Binding a Carboxymuconolactone Decarboxylase-like Protein

A phenylalanine on a loop, flanked by two glycines, marks the binding site on our target, a carboxymuconolactone decarboxylase-like domain-containing protein from Streptosporangiales. The binder is a helical minibinder of 85 residues. All structures and binding outcomes here come from computation, and none has been measured.

Target sequence: MPVVSETAATGATAALYGEMRAHFGFGLVPDVFKLVSTRPSYLKVFWDGYRSVFDEGFLDRGVKELIAAFVAREVSCGYCVEAHVLFLDMIGADPRLAACLEISDIDDMPVPAATRELLRLARRITHEAYRTGQADFDRLKESGWDDEQILEAIWTACQFNWVTRMVDAAGLVALGQLAEPGPAGSAPGAGG

Starting binder: SLEGLSPEEQVAVANARALTLMKRLARFVKMNHATPEQTEQAYQKTLAEIEEKGGPSPKMIKKLKKFLKEAVEEAKEKAAAEAAQ

Backbone model:
Amino acid sequence: MPVVSETAATGATAALYGEMRAHFGFGLVPDVFKLVSTRPSYLKVFWDGYRSVFDEGFLDRGVKELIAAFVAREVSCGYCVEAHVLFLDMIGADPRLAACLEISDIDDMPVPAATRELLRLARRITHEAYRTGQADFDRLKESGWDDEQILEAIWTACQFNWVTRMVDAAGLVALGQLAEPGPAGSAPGAGG
Amino acid sequence: SLEGLSPEEQVAVANARALTLMKRLARFVKMNHATPEQTEQAYQKTLAEIEEKGGPSPKMIKKLKKFLKEAVEEAKEKAAAEAAQ
């Protein structure tokens, strides 16, 4: 899939890349945004969607990074798992959050029970969102989450379902950036 | 804060922070398809910021400059291998 390199970018694409470089702090644009870089209007929607998850403060950022990494694991997007684990490290989050990604059963994850309920919601959204009902919301409320926090958790899970599907469908893996041994383009994740 | 630390402890903390930042940079660069030029620029920028703030020992700075050289060489080798396909 053709992408606009950072050096070739002009106009609106270059301006959005400038915002991304400032946001991530290493002077690089993450590969995931380049997937839609030939369409500046798509790039803006992608970037604004990403920011909307992390610019809002109803949920702790570490919890939102965990939700994003968890969704990525559920759909086998290694690039996204690696990115969000790195971001957890960069923000100084409790190491127990990243440890969840090494644990198969949500019940065994070393986070509060209320946080585990958010992960169960994210799993449902990922695989069978149509089955979400009042009982799910009641259980989240009983765990201590309010409506704003629940909406932000849903927003985060949906955003990163969209992101992981873009990564897989657009073939970021096929760029040869993944660490996994095996055929190019079939491995989960990027850069590694 | 560093105010309650001896000068030696302050340097050790600064060294650890610098090393951690360079490890994060290495992961980010690899994950995101950085070219040799982008790799060099990212490492140079990060190292310049570390040196401007001060704190790390001269030995640590030398080690970080070695990481820069190794990262750029690795990126060049990867680019050359891809071009040869």

That phenylalanine is target F26, which shares its loop with L28 and P30. Beside it, a target helix presents nonpolar Y79, L86 and M90 among acidic E82 and D89. The binder lays its first helix across this surface. Each trial makes replacements in the incumbent, the best binder so far, and is judged against it.

1. R24→N and N32→R, both in helix 1, make predicted affinity much lower. In the incumbent, binder R24 forms a salt bridge with target D89, while binder N32 hydrogen-bonds to target Y79 and the D31 backbone. The variant cannot be placed reliably. Lost charge at 24 or crowding at 32 could each be responsible.

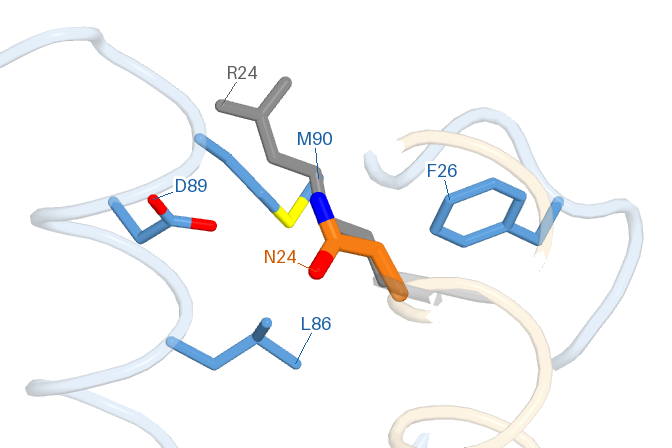
R24→N laid onto the earlier pose near target L86, D89 and M90, with the old side chain gray, the new one orange and target residues blue. Each close-up shows one of several predicted models, with close polar atoms joined by dashes; the discussion ignores those that don't recur across predictions.

2. With H33→L, in the loop after helix 1, computed binding goes down sharply. The histidine only grazes target D31, and the variant has no dependable pose. So slight a contact hardly explains the loss, though leucine may be a poor neighbour for a carboxylate.

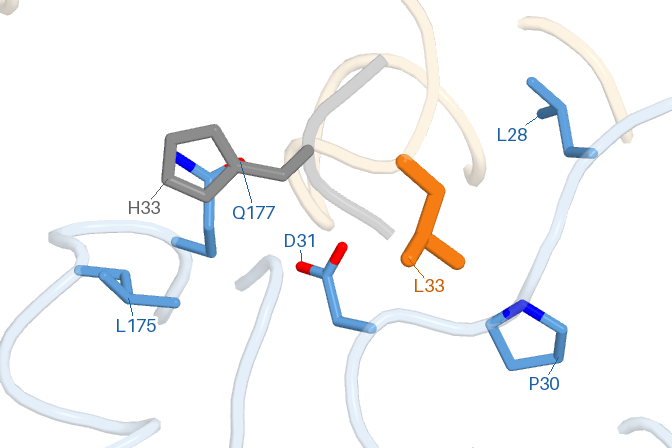
H33→L laid onto the earlier pose, near target P30, D31 and Q177.

3. F28→L, in helix 1, is expected to give a far weaker binder. The ring lies among target F24, F26, L28, P30 and L86, and without it the binder finds no convincing placement. Leucine is also hydrophobic, so this pocket probably needs the size and flat face of an aromatic ring.

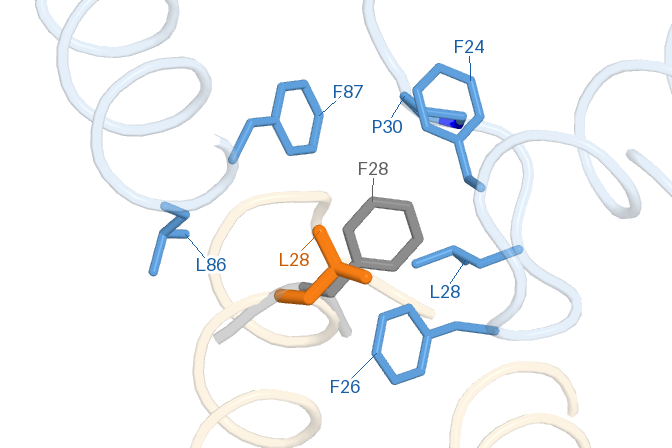
F28→L among target F24, F26, L28, P30, L86 and F87.

4. V13→E puts an acid early in helix 1, and predicted affinity increases. Valine has no consistent target contact, and glutamate merely brushes target P95, but the binder shifts. Its R17 now meets target P95 and hydrogen-bonds to the A93 backbone, and its L21 moves from target F26 to D89. Binder R24 gives up target M90 and the D89 backbone. The benefit therefore seems indirect. This variant becomes the incumbent.

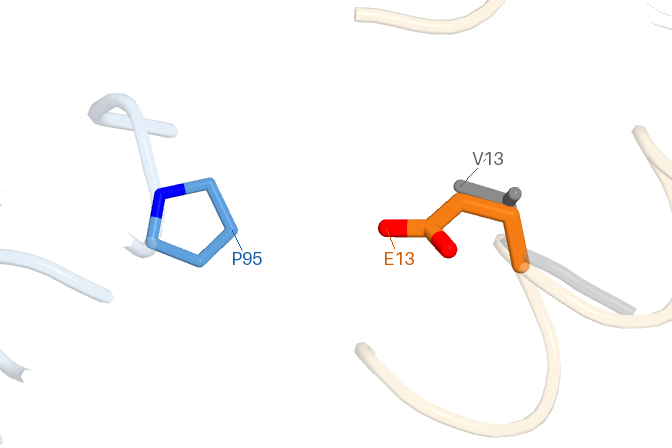
V13→E near target P95, with the old binder laid onto the new pose.

5. Pairing R24→M with K45→T in helix 2 makes predicted affinity much lower. Methionine still lies against target L86 and D89 but cannot form the salt bridge, and threonine loses the lysine's contact with target G25. The pose shifts, releasing binder R17, and a new salt bridge from binder R27 to target D89 evidently does not compensate. Either replacement could carry the cost.

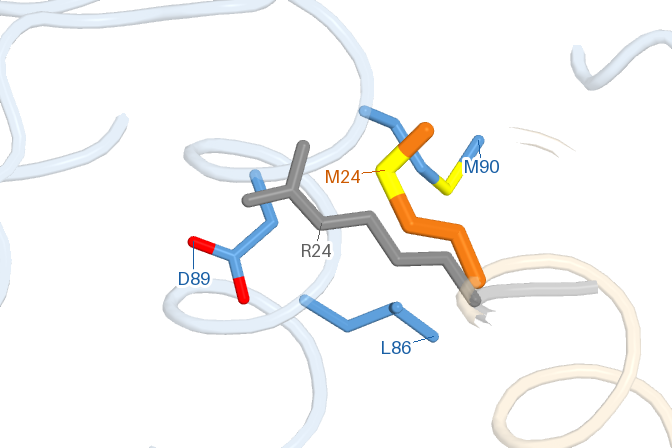
R24→M near target L86, D89 and M90, with the old binder laid onto the new pose.

6. After N32→Y, computed binding goes down steeply. The small amide of asparagine hydrogen-bonds to both target Y79 and the D31 backbone. Tyrosine touches those residues but makes neither bond, and binder F28 slips away from target P30 and F87. The position appears to need a compact polar group.

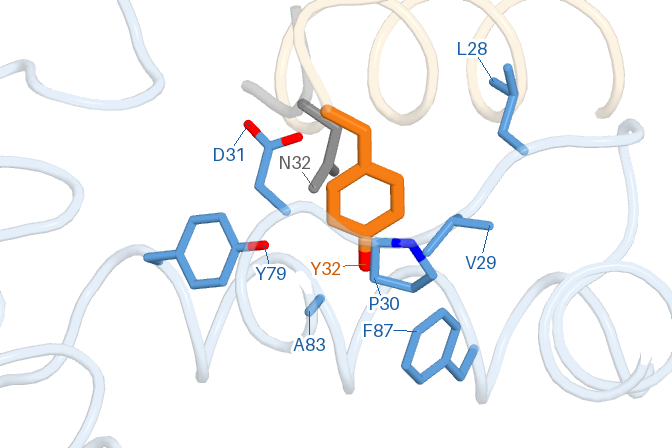
N32→Y beside target L28, P30, D31 and Y79.

7. R24→D with Q38→S in helix 2 is expected to make a much weaker binder. No reliable pose emerges. Aspartate would face target D89 with a like charge, and serine is probably too short to keep the glutamine's hydrogen bond to target E6. The trial does not separate these effects.

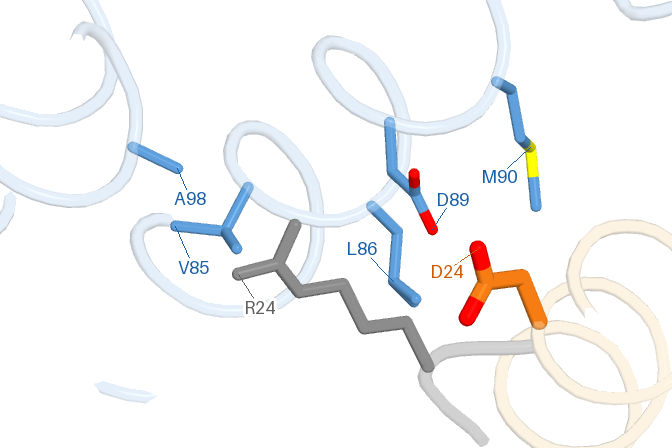
R24→D beside target V85, L86, D89 and M90.

8. With Q38→K and E52→A, both in helix 2, predicted affinity is higher. Glutamine hydrogen-bonds to target E6; lysine forms a salt bridge with it and bonds to the target G27 backbone, though it also nears positive target R21. Binder L25 loses touch with target F26. Binder position 52 makes no lasting contact either way, but its contribution cannot be excluded. Both replacements are carried forward.

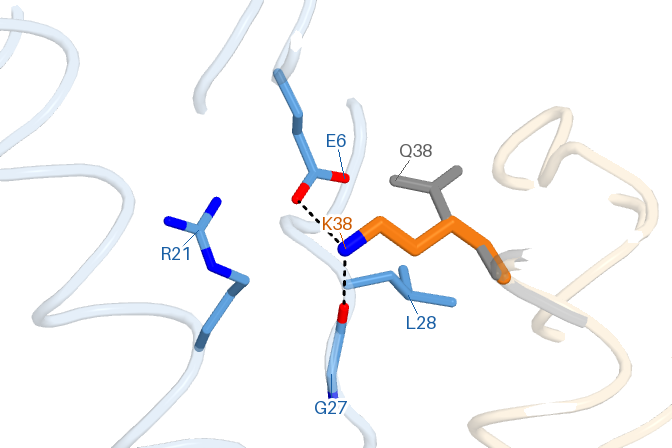
Q38→K among target E6, R21, G27 and L28.

9. F28→I and M31→F move the aromatic ring one turn along helix 1, and predicted affinity decreases greatly. In the incumbent, binder F28 nestles among target F26, P30, A83, L86 and F87, while binder M31 rests on target Y79, E82 and E180. The variant's placement is uncertain. As in trial 3, an underfilled pocket is plausible, though bulk at 31 may also matter.

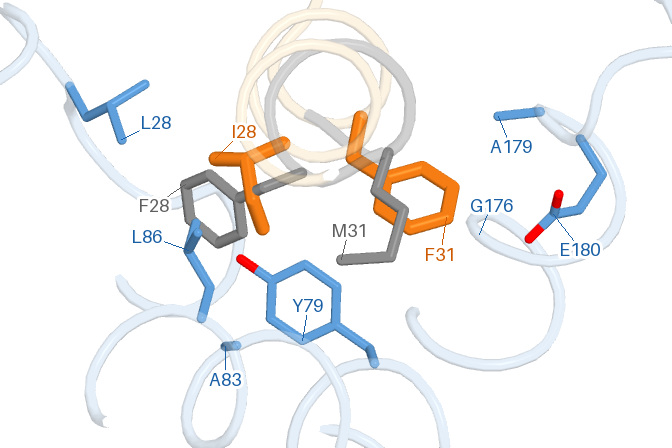
F28→I and M31→F near target L28, Y79, A83 and L86.

10. R17→E reverses a charge in helix 1, and computed binding goes down a long way. Arginine leans on target P95, whereas glutamate finds no regular partner. The binder slides toward its starting contacts, with its L21 leaving target D89 and M90 for F26. Arginine may help hold the pose reached in trial 4.

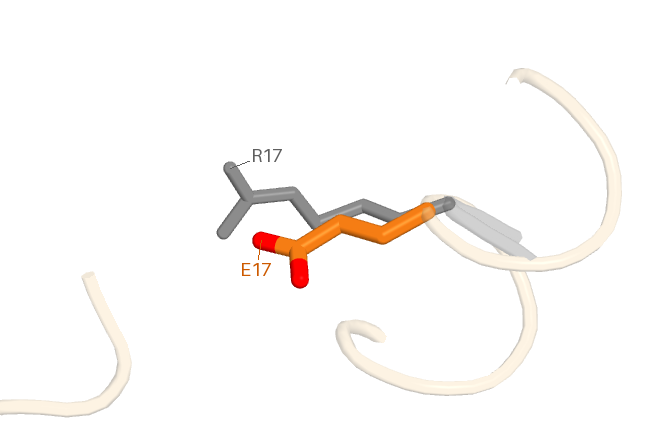
R17→E with the old binder laid onto the new pose and no target residue close enough to draw.

11. Predicted affinity is far lower with R17→L and N32→H. Histidine preserves both of the asparagine's hydrogen bonds, though not its contact with target L28. Leucine fails to reach target P95, and the binder shifts as in trial 10. That resemblance suggests a cost at position 17 but does not clear the histidine.

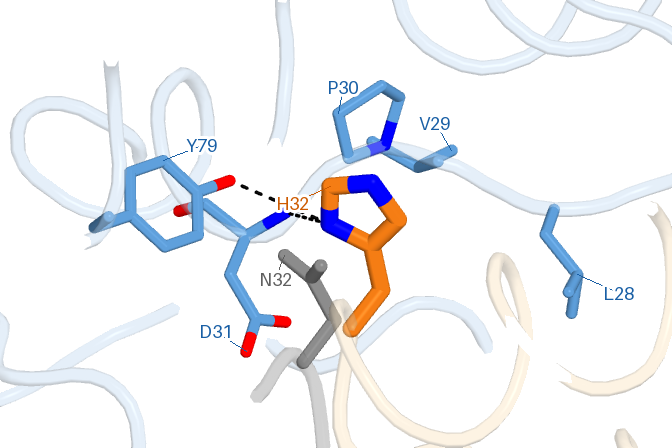
N32→H beside target L28, P30, D31 and Y79.

12. K53→M, in helix 2, is expected to yield a far weaker binder. Lysine only skims target M90, and methionine has no persistent contact. Nevertheless the pose moves, taking binder R17 off target P95 and binder L21 off target D89 and M90. The local contacts do not explain so large an effect.

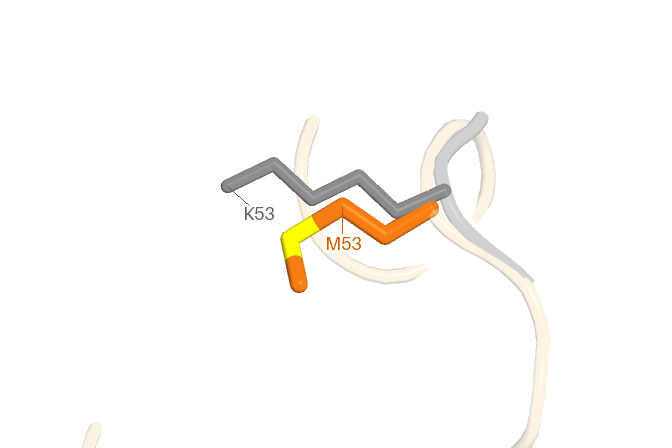
K53→M with the old binder laid onto the new pose and no target residue within drawing range.

13. With R24→Y and V29→L in helix 1, predicted affinity decreases sharply. Tyrosine covers target L86, D89 and M90 and bonds to the D89 backbone, but the salt bridge disappears and binder R17 leaves target P95. Binder position 29 lightly touches target L28 before and after. Lost charge is the likelier cause, although it is not tested alone.

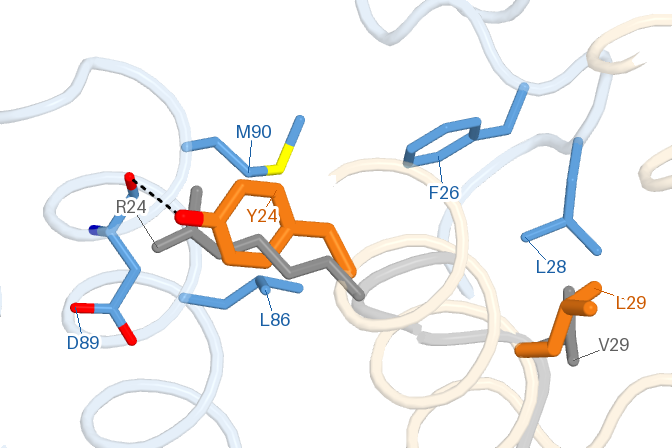
R24→Y and V29→L near target F26, L28, L86 and D89, with the old binder laid onto the new pose.

14. Computed binding goes down heavily when L21→D accompanies H33→N. Leucine lies against target D89 and M90, an unwelcoming place for another acid, and in the shifted pose aspartate just reaches target F26. In this incumbent, histidine hydrogen-bonds to target D31 and the Q177 backbone; asparagine keeps neither bond. Both losses may contribute.

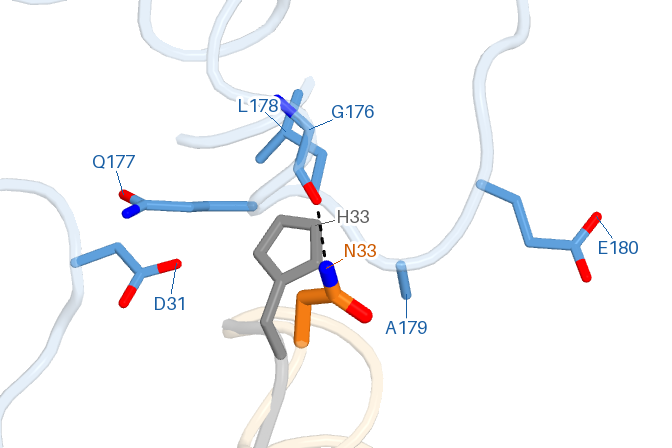
H33→N near target D31, G176, Q177 and L178.

15. Y43→L, in helix 2, is expected to produce a stronger binder. Neither side chain has a consistent target contact, so the effect may pass through the binder's own packing. Binder L25 regains target F26, binder R27 settles against target E82, and binder F28 reaches target Y79. Binder K38 leaves both its salt bridge with target E6 and the like charge of target R21. This is the new incumbent.

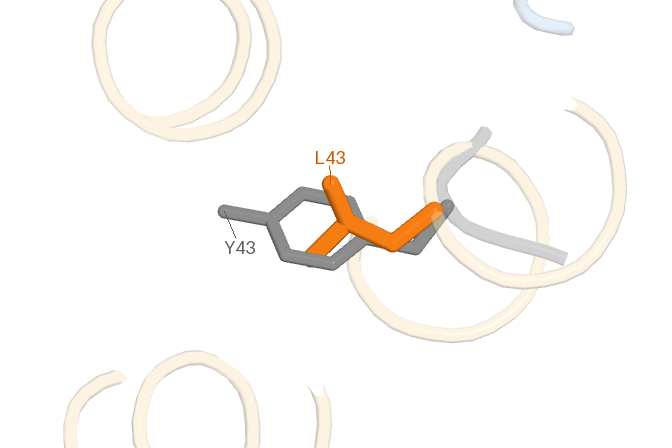
Y43→L, with no target residue near enough to be shown.

16. R17→I together with R27→V, both in helix 1, leaves predicted affinity lower. Isoleucine loses the arginine's contact with target P95 and its hydrogen bond to the G92 backbone. Valine loses the salt bridge to target E82, and the pose shifts. Short nonpolar side chains presumably lack the reach and polarity needed, but the cost cannot be apportioned.

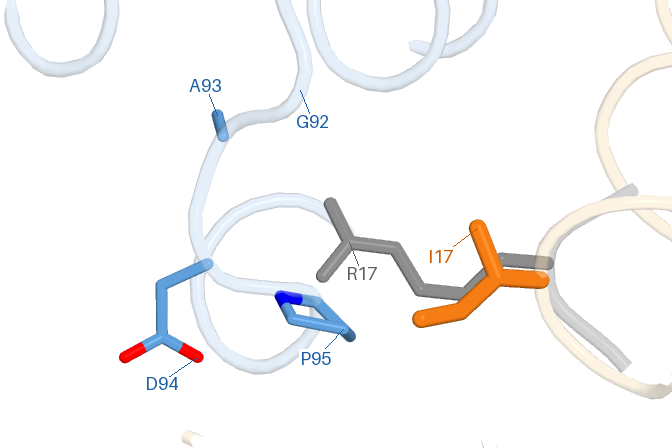
R17→I near target G92, A93, D94 and P95.

17. With R27→K, computed binding is essentially unchanged. Lysine, like arginine, lies against target E82 and forms a salt bridge with it, so either long, positive side chain seems to serve. The incumbent keeps its arginine.

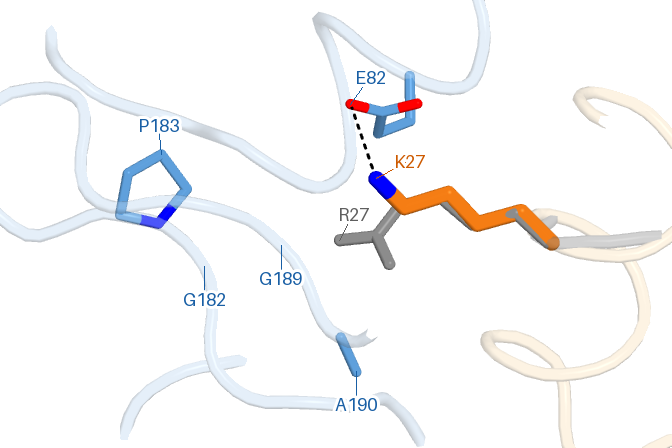
R27→K near target E82, G182 and P183.

18. K78→E reverses a charge in helix 3, and predicted affinity stays about level. Neither residue engages the target steadily, which fits a position outside the interface. The incumbent stands.

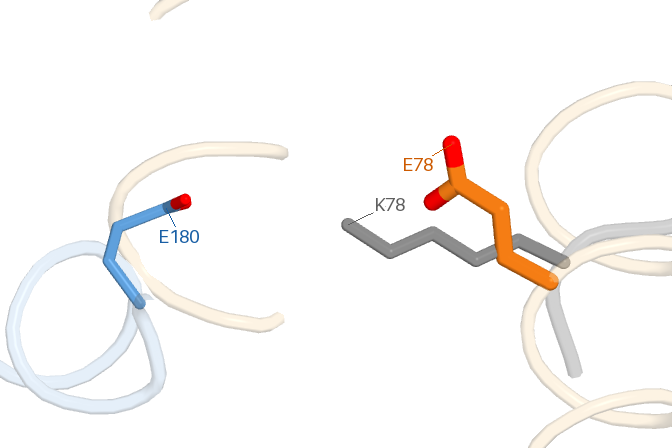
K78→E shown with target E180.

The best design overall is that of trial 15, carrying V13→E, Q38→K, Y43→L and E52→A. Its predicted affinity is much higher than that of the start, and its interface is modelled with confidence.

Final binder: SLEGLSPEEQVAEANARALTLMKRLARFVKMNHATPEKTEQALQKTLAEIEAKGGPSPKMIKKLKKFLKEAVEEAKEKAAAEAAQ

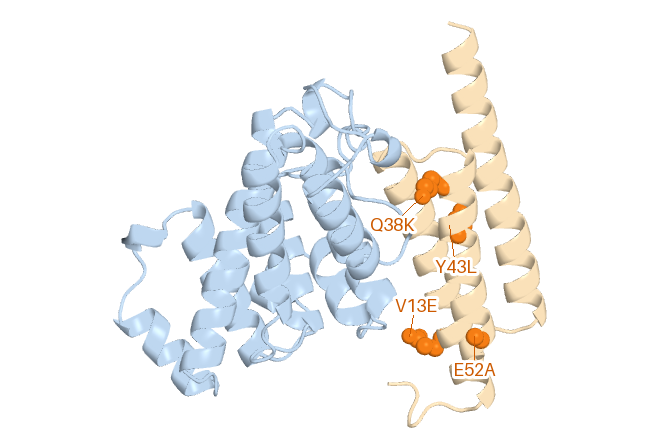
The whole final complex, with the target pale blue, the binder pale orange and side chains that differ from the start as orange spheres.

The predictions favor a hydrophobic centre ringed by specific polar contacts. At binder position 28, phenylalanine suits the pocket between target F26 and the helix bearing Y79, A83, L86 and F87. Nonpolar binder residues L21, L25, V29 and M31 extend that packing. Near target D31, the preference is for a compact asparagine at binder position 32 and a histidine at 33, both able to hydrogen-bond.

Along the acidic target helix, the predictions favor long, positive side chains: arginine at binder position 24 for target D89, and arginine or lysine at 27 for target E82. At the edges, binder R17, K38 and K45 reach the target backbone at G92, G27 and G25, respectively. Evidence for several of these positions comes only from paired replacements. Binder E13, L43 and K53 are also favored despite little direct contact, perhaps because they influence how the binder sits.

The changes to avoid, by the same predictions, are a smaller aliphatic residue at binder position 28, a bulky one at 32, leucine at 33, an acid facing target D89, and loss of the positive side chain at binder position 17, 24 or 53.